# Designing a helical minibinder for a Blastocystis UBC core domain

This site posed a problem of mixed chemistry. Its strands offered aliphatic side chains interspersed with histidines, an asparagine and a lysine, while the flanking loops added further hydrophobic patches, exposed backbone and acidic groups. A binder had to cover the greasy parts while accommodating the polar ones.

The target was a UBC core domain-containing protein from Blastocystis, possibly one domain of it: MSIARVGKELERMAKDNNPDIGVIWIGSDKRNLICFIRGPKDTIFEGAYFKLHCHIPDRYPFEPPVMIFMTKVWHPNISSVTGAICLDILKSKWTPALNISIALLSIQALLTAAEPTDPQDHEVATQYLQSRGDYEAKAKEWVQKYAKESILTDKEEMIEHWVRRGKNRDMVNSFLATHHWYDKGMP

The starting binder was a 67-residue miniprotein: MLKILDEYGIDYEELKKKAEELLKQNDKDYVINELYDAQYEAYKQKDENGDKLVKILLEVIDEIDEQ

The two are predicted to dock like this:
């Protein structure tokens, strides 16, 4: 039952074409998703491209998805070591009315508005509170080092990259075009 | 798959060679999905070393694909 719900969510996300988020299934086991979030505009994360692992539990949507950053990020509410996320809608405030799209947008919003007094990463939170300039410099450094987009000059090569991994060609193509992940933008 | 995690070490070239052998013997999407399952298990167990190894292996596999 959870797999059918996830499938409809991904179809809706493809139709909505939100440029800030994306989701790709991994293989035939639809419990592992690769998710993407763009760094919010007008923040130190602007221009960043973040990859996340989303695991769908058996009782989804009655239990929240598990979201883990795969891209390193310097942020008080995200572990700089493991990518674990401290966000209330991913735990105590989750309800079955929420979905993967809203979860991703909420994580993006967390990047804009850190909660350093309820941190996931104490070292980062301490820096955020005590030396904001040093925090911002390191966060920008990590964006440049770990979160730069992979710019492909050939859209078909990028589609073939993901199709070889079993992803749906039309969904991959729509996702790439909508999120401007390739340099030429041919169509 | 646990063997790769158990053999976690500093030698990047040895890790790359083991990843190449694994991909030669198994379907690539199966390997990637098993690594994401291991990622979820490392997350549940708060296994920082396992988390790091899985992420390194996924990066190594991406590098092999680009060649």
């Amino acid at each position: 039952m959870s797999i059918a719900r996830v499938g409809k969510e991904l179809e809706r996300m493809a139709k909505d074409n939100n440029p800030d988020i994306g989701v790709i299934w991994i293989g035939s086991d639809k419990r592992n998703l690769i998710c993407f979030i763009r760094g919010p505009k007008d923040t130190i994360f602007e221009g960043a491209y973040f990859k996340l692992h989303c695991h769908i539990p058996d009782r989804y949507p009655f239990e929240p998805p598990v979201m883990i950053f795969m891209t390193k990020v310097w942020h008080p509410n995200i572990s700089s070591v493991t990518g674990a996320i401290c966000l209330d809608i991913l735990k105590s405030k989750w309800t079955p009315a929420l979905n993967i799209s809203i979860a991703l947008l909420s994580i993006q919003a967390l990047l804009t508005a850190a909660e350093p007094t309820d941190p996931q990463d104490h070292e980062v939170a301490t820096q955020y509170l005590q030396s904001r300039g040093d925090y911002e410099a390191k966060a920008k450094e990590w964006v440049q080092k770990y979160a730069k987009e992979s710019i492909l000059t050939d859209k078909e090569e990028m589609i073939e990259h993901w199709v070889r991994r079993g992803k749906n060609r039309d969904m991959v193509n729509s996702f790439l075009a909508t999120h401007h992940w390739y340099d030429k933008g041919m169509p | 798959m646990l063997k790769i995690l158990d053999e976690y070490g500093i030698d990047y070239e040895e890790l790359k060679k083991k990843a190449e052998e694994l991909l030669k013997q198994n379907d690539k999407d199966y390997v990637i999905n098993e690594l994401y399952d291991a990622q979820y298990e490392a997350y549940k167990q708060k296994d920082e070393n396992g988390d790091k190894l899985v992420k390194i292996l996924l990066e190594v596999i991406d590098e092999i694909d680009e060649q």

Every structure and binding effect described here was predicted by computation, not measured.

In the starting model, binder helix 3 laid Y36, Y40 and Y43 across the target's strands, while helix 4 reached the target's K51, M70, V81 and T82. Each trial made two changes to the parent sequence, meaning the best design up to that point.

## Trial 1: D37N/D62N

The models suggested that D37N/D62N might well bind as tightly as the parent sequence. Binder N37 kept the hydrogen bond to target N32 and added one to target D29, while N62 gave up the salt bridge to target K51. Either both effects were small or they cancelled. The starting design remained the parent.

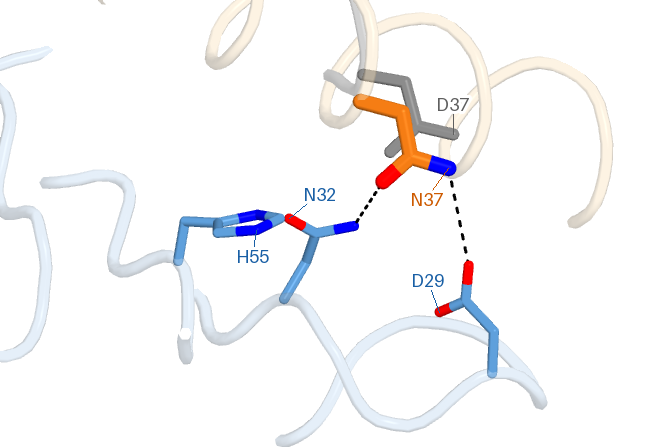
D37N beside target D29, N32 and H55, with the old side chain gray, the new one orange and target residues blue. These views use one predicted model apiece and draw its polar contacts as dashes; some don't hold up in repeat predictions, and the text doesn't count them.

## Trial 2: D29W/Q39F

The binder bearing D29W/Q39F was predicted to underperform the parent sequence badly, and it could not be placed reliably. In helix 3, D29 had only grazed target R165, while Q39 had rested against target H53 and M70. Either aromatic replacement may have been too bulky, and neither was kept.

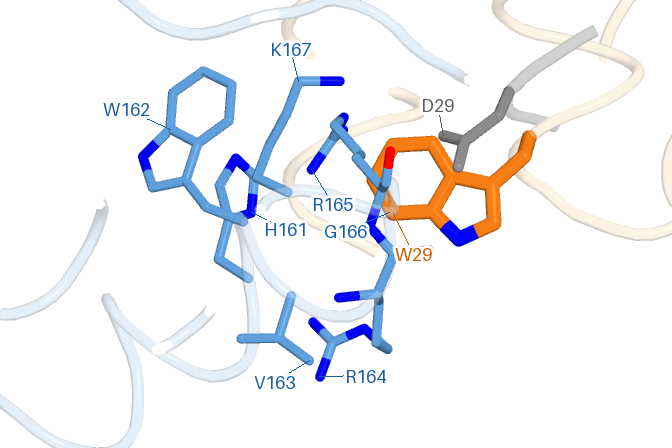
D29W, laid onto the parent's pose, near target R164, R165 and G166.

## Trial 3: Y36A/D65P

All told, Y36A/D65P was expected to bind far more weakly, and it was dropped. No dependable complex emerged. Binder Y36 had spanned target I26, N32, I34, H53 and M70, a surface alanine could not cover. D65 had merely brushed target H161, but proline could have distorted the end of helix 4, so the cause remained ambiguous.

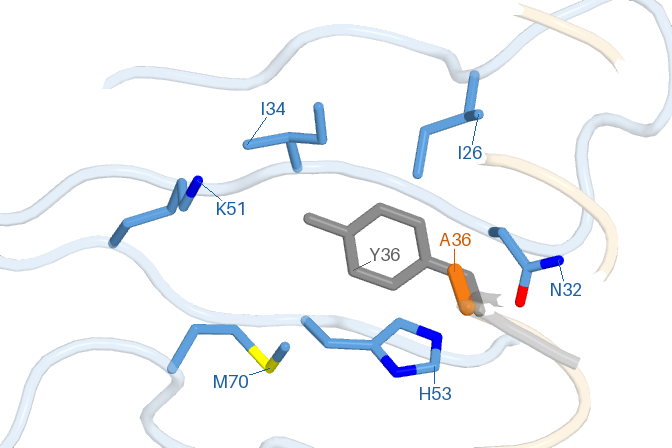
Y36A, laid onto the parent's pose, among target I26, N32, I34, H53 and M70.

## Trial 4: I32N/D62S

Predicted affinity for I32N/D62S was much lower, with no convincing binding mode, and the parent stood. The pair removed binder I32's hydrophobic contact with target I26 and D62's salt bridge to target K51. Since trial 1 had tolerated losing that bridge, the polar residue at position 32 was the likelier cause.

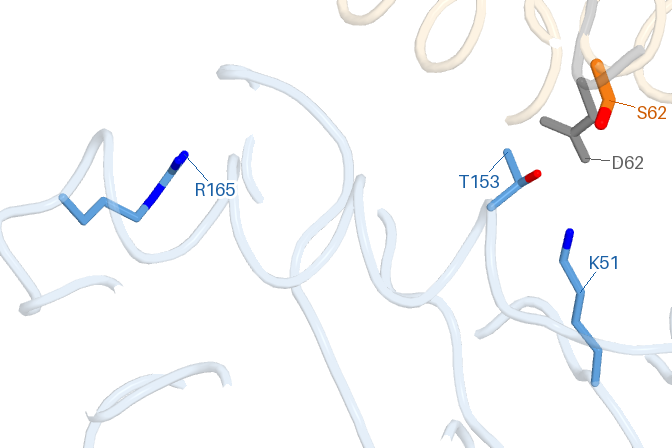
D62S near target K51, T153 and R165.

## Trial 5: D6E/D62E

Following D6E/D62E, the modelled complex was about equally stable. Binder position 6, in helix 1, had no lasting target contact in either form, and E62 preserved the bridge to target K51. The binder shifted, bringing its K3 near the similarly charged target K145. Neither change was retained.

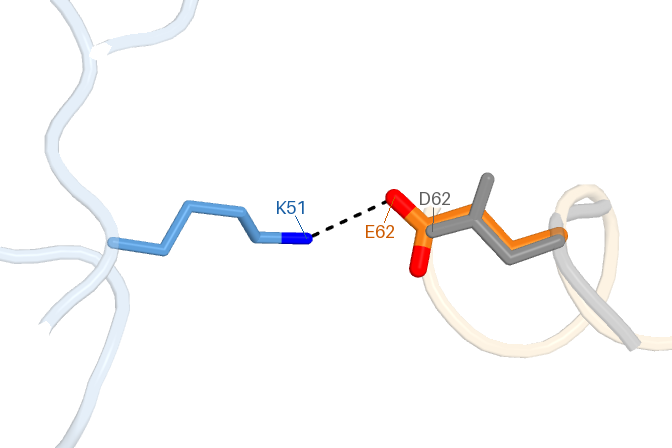
D62E and target K51, with the old binder laid onto the new pose.

## Trial 6: Y43W/E48Q

Y43W/E48Q was likely a large setback, leaving no trustworthy model of the complex. Binder Y43 had lain on the strand residues V66 and I68 of the target, and E48 against its loop residue V81. The larger indole may not have fitted, although the lost charge could also have mattered. The pair was discarded.

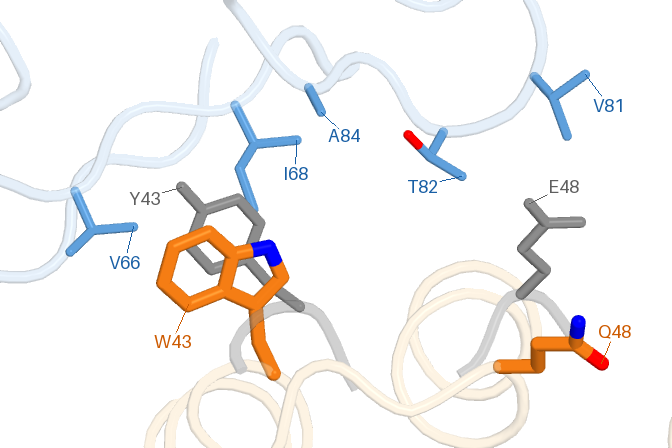
Y43W/E48Q near target V66, I68, V81, T82 and A84.

## Trial 7: I32L/D65E

The models suggested that I32L/D65E might well bind more tightly than the parent sequence. Binder L32 stayed hydrophobic but only skimmed target I26 and R165. E65, one methylene longer than aspartate, formed a salt bridge with target K51.

The binder also resettled. Its Q39 traded packing against target H53 and M70 for a hydrogen bond to H53, its D37 and V54 met target R31 and T82 respectively, and its K55 lost a hydrogen bond to the target F69 backbone. The new bridge plausibly helped, though it was not tested separately. This variant became the parent.

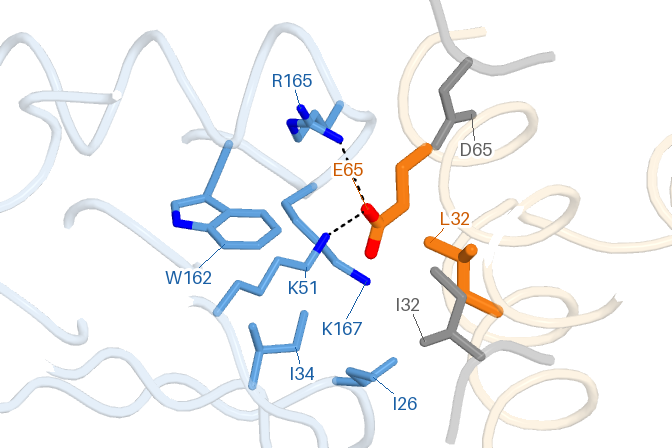
D65E and I32L near target I26, K51 and R165, with the old binder laid onto the new pose.

## Trial 8: N33D/E66N

The binder bearing N33D/E66N fell far below the parent sequence in the predictions, and its position on the target was unresolved. Binder N33 had touched target I26 and hydrogen-bonded to target N32, while E66, at the end of helix 4, had no steady partner. Aspartate brought negative charge toward target D29, but whether that mattered was unclear. The pair was set aside.

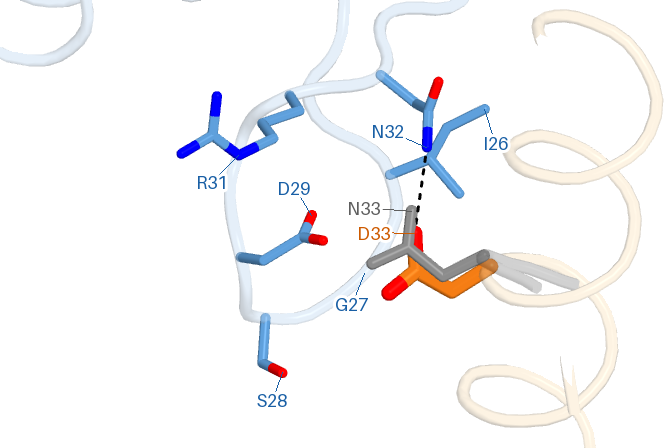
N33D beside the target stretch from I26 to N32.

## Trial 9: N33Q/D51S

All told, N33Q/D51S was computed to bind far more weakly and was rejected. The longer binder Q33 left target N32 and I26 to hydrogen-bond with the backbone of target S28 and D29. In helix 4, S51 kept little of the contact with target T82. As the binder moved, its V54 lost T82 as well, and its Q39 lost the hydrogen bond to target H53. The new loop bonds apparently did not compensate.

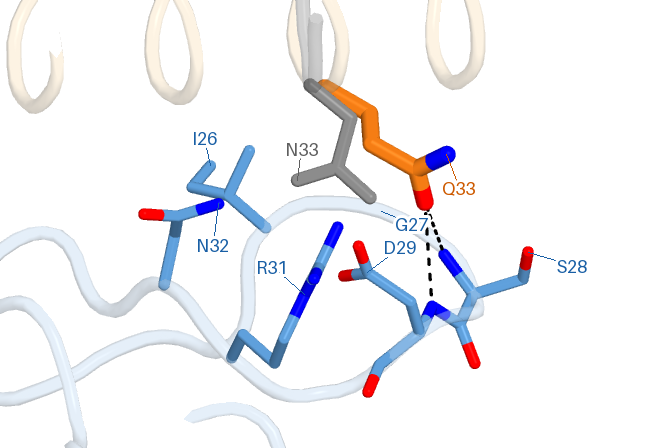
N33Q beside target I26, S28, D29 and N32.

## Trial 10: N33E/L58I

Predicted affinity for N33E/L58I was lower, so the parent was kept. Like glutamine, binder E33 exchanged target N32 for the S28 and D29 backbone, and it sat near D29's negative charge. The beta-branched I58 scarcely reached target M70, which leucine had covered. The binder shifted, and its D51 and V54 left target T82. Both longer residues at position 33 had thus accompanied a poorer fit at T82.

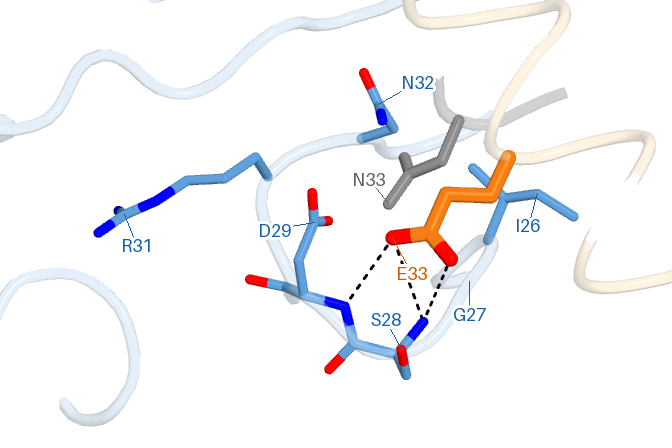
N33E beside target G27, S28, D29 and N32.

## Trial 11: Y36S/V54Y

Following Y36S/V54Y, the complex was predicted to be much less stable, with no credible arrangement. Serine removed the binder's ring from the target patch around I34, H53 and M70. Tyrosine added bulk where binder V54 had met target T82. Either could have been responsible, and neither went forward.

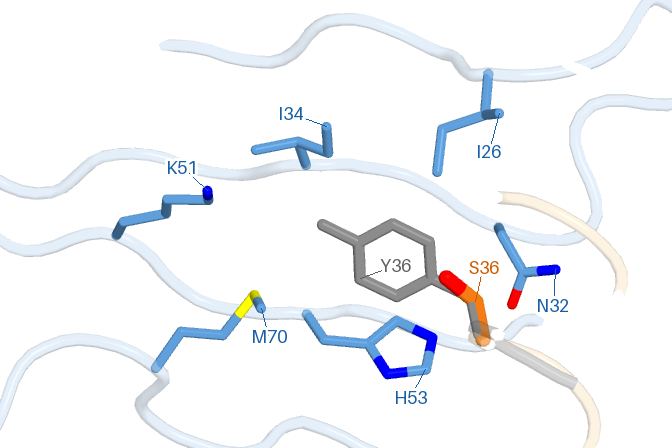
Y36S, laid onto the parent's pose, among target I26, I34, H53 and M70.

## Trial 12: N33D/Q39H

N33D/Q39H was likely an improvement, and it became the parent sequence. Binder H39 retained the hydrogen bond to target H53 while its ring lay against H53 and I68, which suited this half-polar, half-greasy spot. Binder D33 kept a hydrogen bond to target N32 and touched G27. The binder's Y36 also gained a hydrogen bond to target K51.

There were apparent costs: binder D33 and D37 both sat near the acidic target D29, and D37 lost its salt bridge to target R31. Given trial 8, histidine was the more plausible source of the gain, but it was never isolated.

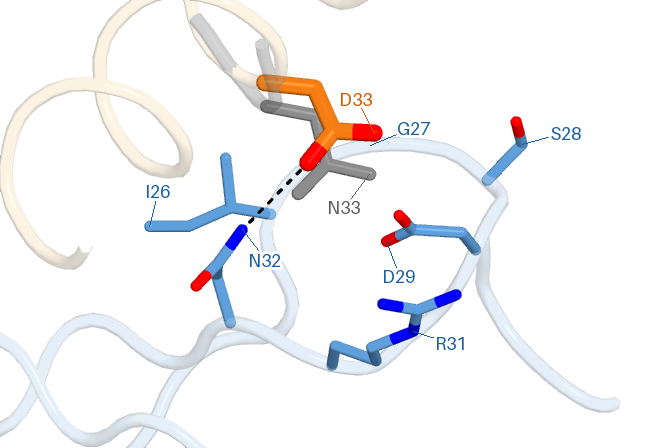
N33D beside target G27, D29, R31 and N32.

## Trial 13: K55Q/D62M

The models suggested that K55Q/D62M might well bind less tightly than the parent sequence. Binder Q55 still touched target V81, and M62 replaced a marginal contact with target K51 by resting on M70. However, binder I61 lost M70, and Y36 lost its hydrogen bond to K51. Methionine may have displaced existing contacts without adding much. The parent stayed.

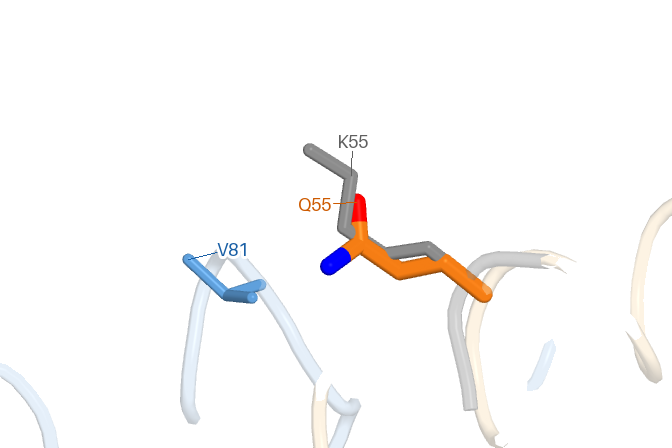
K55Q beside target V81.

## Trial 14: Y36F/E65N

The binder bearing Y36F/E65N was predicted to underperform the parent sequence and was not adopted. Binder F36 covered the same patch as tyrosine but had no hydroxyl for target K51. N65 gave up its bridge to that lysine and touched target Y182 instead. Binder D62 took over the bridge, apparently not enough, while D33 lost its bond to target N32 and I61 left target M70.

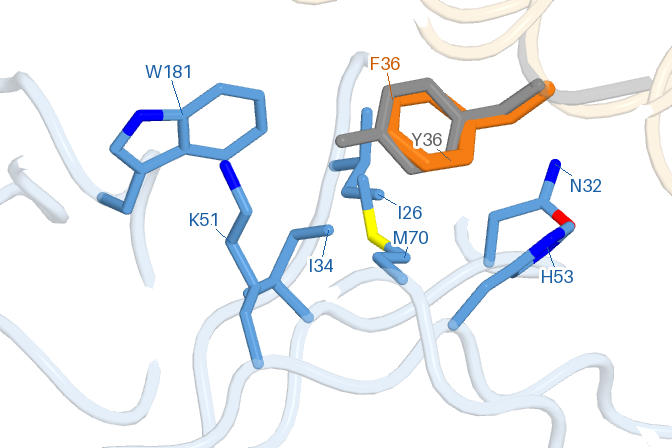
Y36F among target I26, I34, K51, H53 and M70.

## Trial 15: D29E/E66N

All told, D29E/E66N was expected to bind no differently, and the parent was unchanged. Binder E29 reached the target G27 backbone with a hydrogen bond. N66 lost the salt bridge that E66 had by then formed with target R165, but also escaped repulsion from target E149. Since N33D and E66N had now each been tolerated in another pairing, the contacts left trial 8 unexplained.

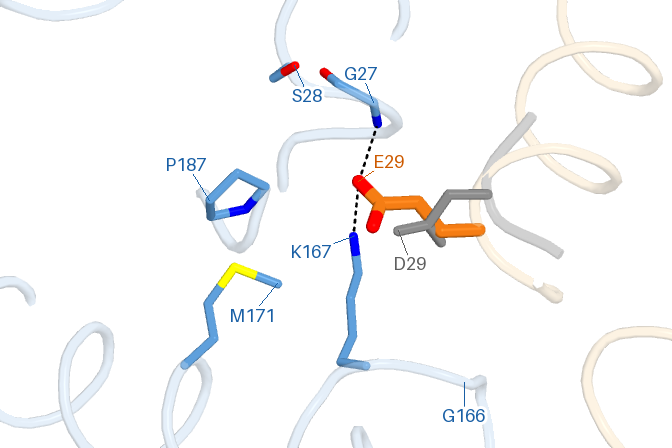
D29E near target G27, S28 and G166.

## Trial 16: Y36G/Y43F

Predicted affinity for Y36G/Y43F was far lower, and no reliable complex was found. Glycine removed binder Y36's packing and its bond to target K51, and could have loosened helix 3. F43 retained a ring where tyrosine had covered target V66, I68 and A84, making Y36G the likelier cause. The pair was dropped.

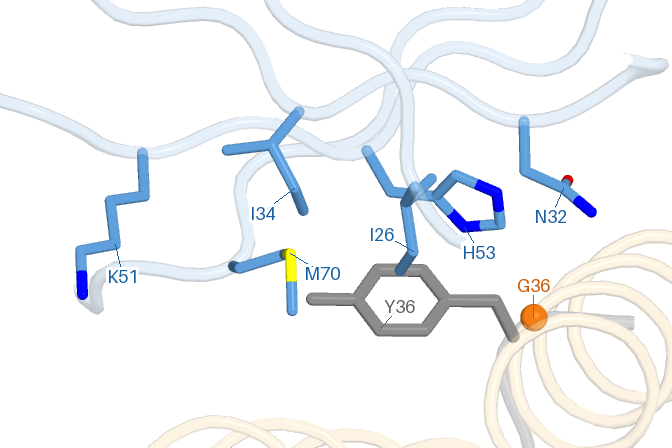
Y36G, laid onto the parent's pose, among target I26, I34, K51, H53 and M70.

## The final design

The best design came from trial 12 and carried I32L/N33D/Q39H/D65E. It had a confidently modelled interface and was predicted to bind far better than the start.

Its sequence was: MLKILDEYGIDYEELKKKAEELLKQNDKDYVLDELYDAHYEAYKQKDENGDKLVKILLEVIDEIEEQ

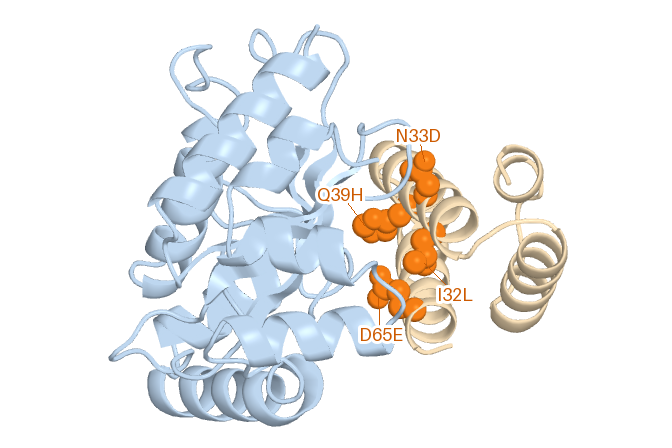
The final complex, with the target pale blue, the binder pale orange and the changed side chains as orange spheres.

## What the target wanted

The predictions favored an aromatic face on binder helix 3. Tyrosine at 36 covered the target's I26, I34, H53 and M70 while bonding to K51. Histidine at 39 served target H53 and I68, and tyrosines at 40 and 43 covered the area around target V66, although 40 was never varied.

Around that core, they favored an aliphatic residue at binder position 32 and a short asparagine or aspartate at 33 to engage target N32. On helix 4, the preferred design had glutamate at 65 for target K51, L58 and I61 over target M70, and D51 and V54 against target T82. Binder positions 6 and 37 tolerated conservative changes, as did 62.

The predictions argued against small residues at binder position 36, longer ones at 33 and, less certainly, extra bulk at 43 or 54 and phenylalanine at 39. Because every change was tested in a pair, these preferences for single positions remained inferences.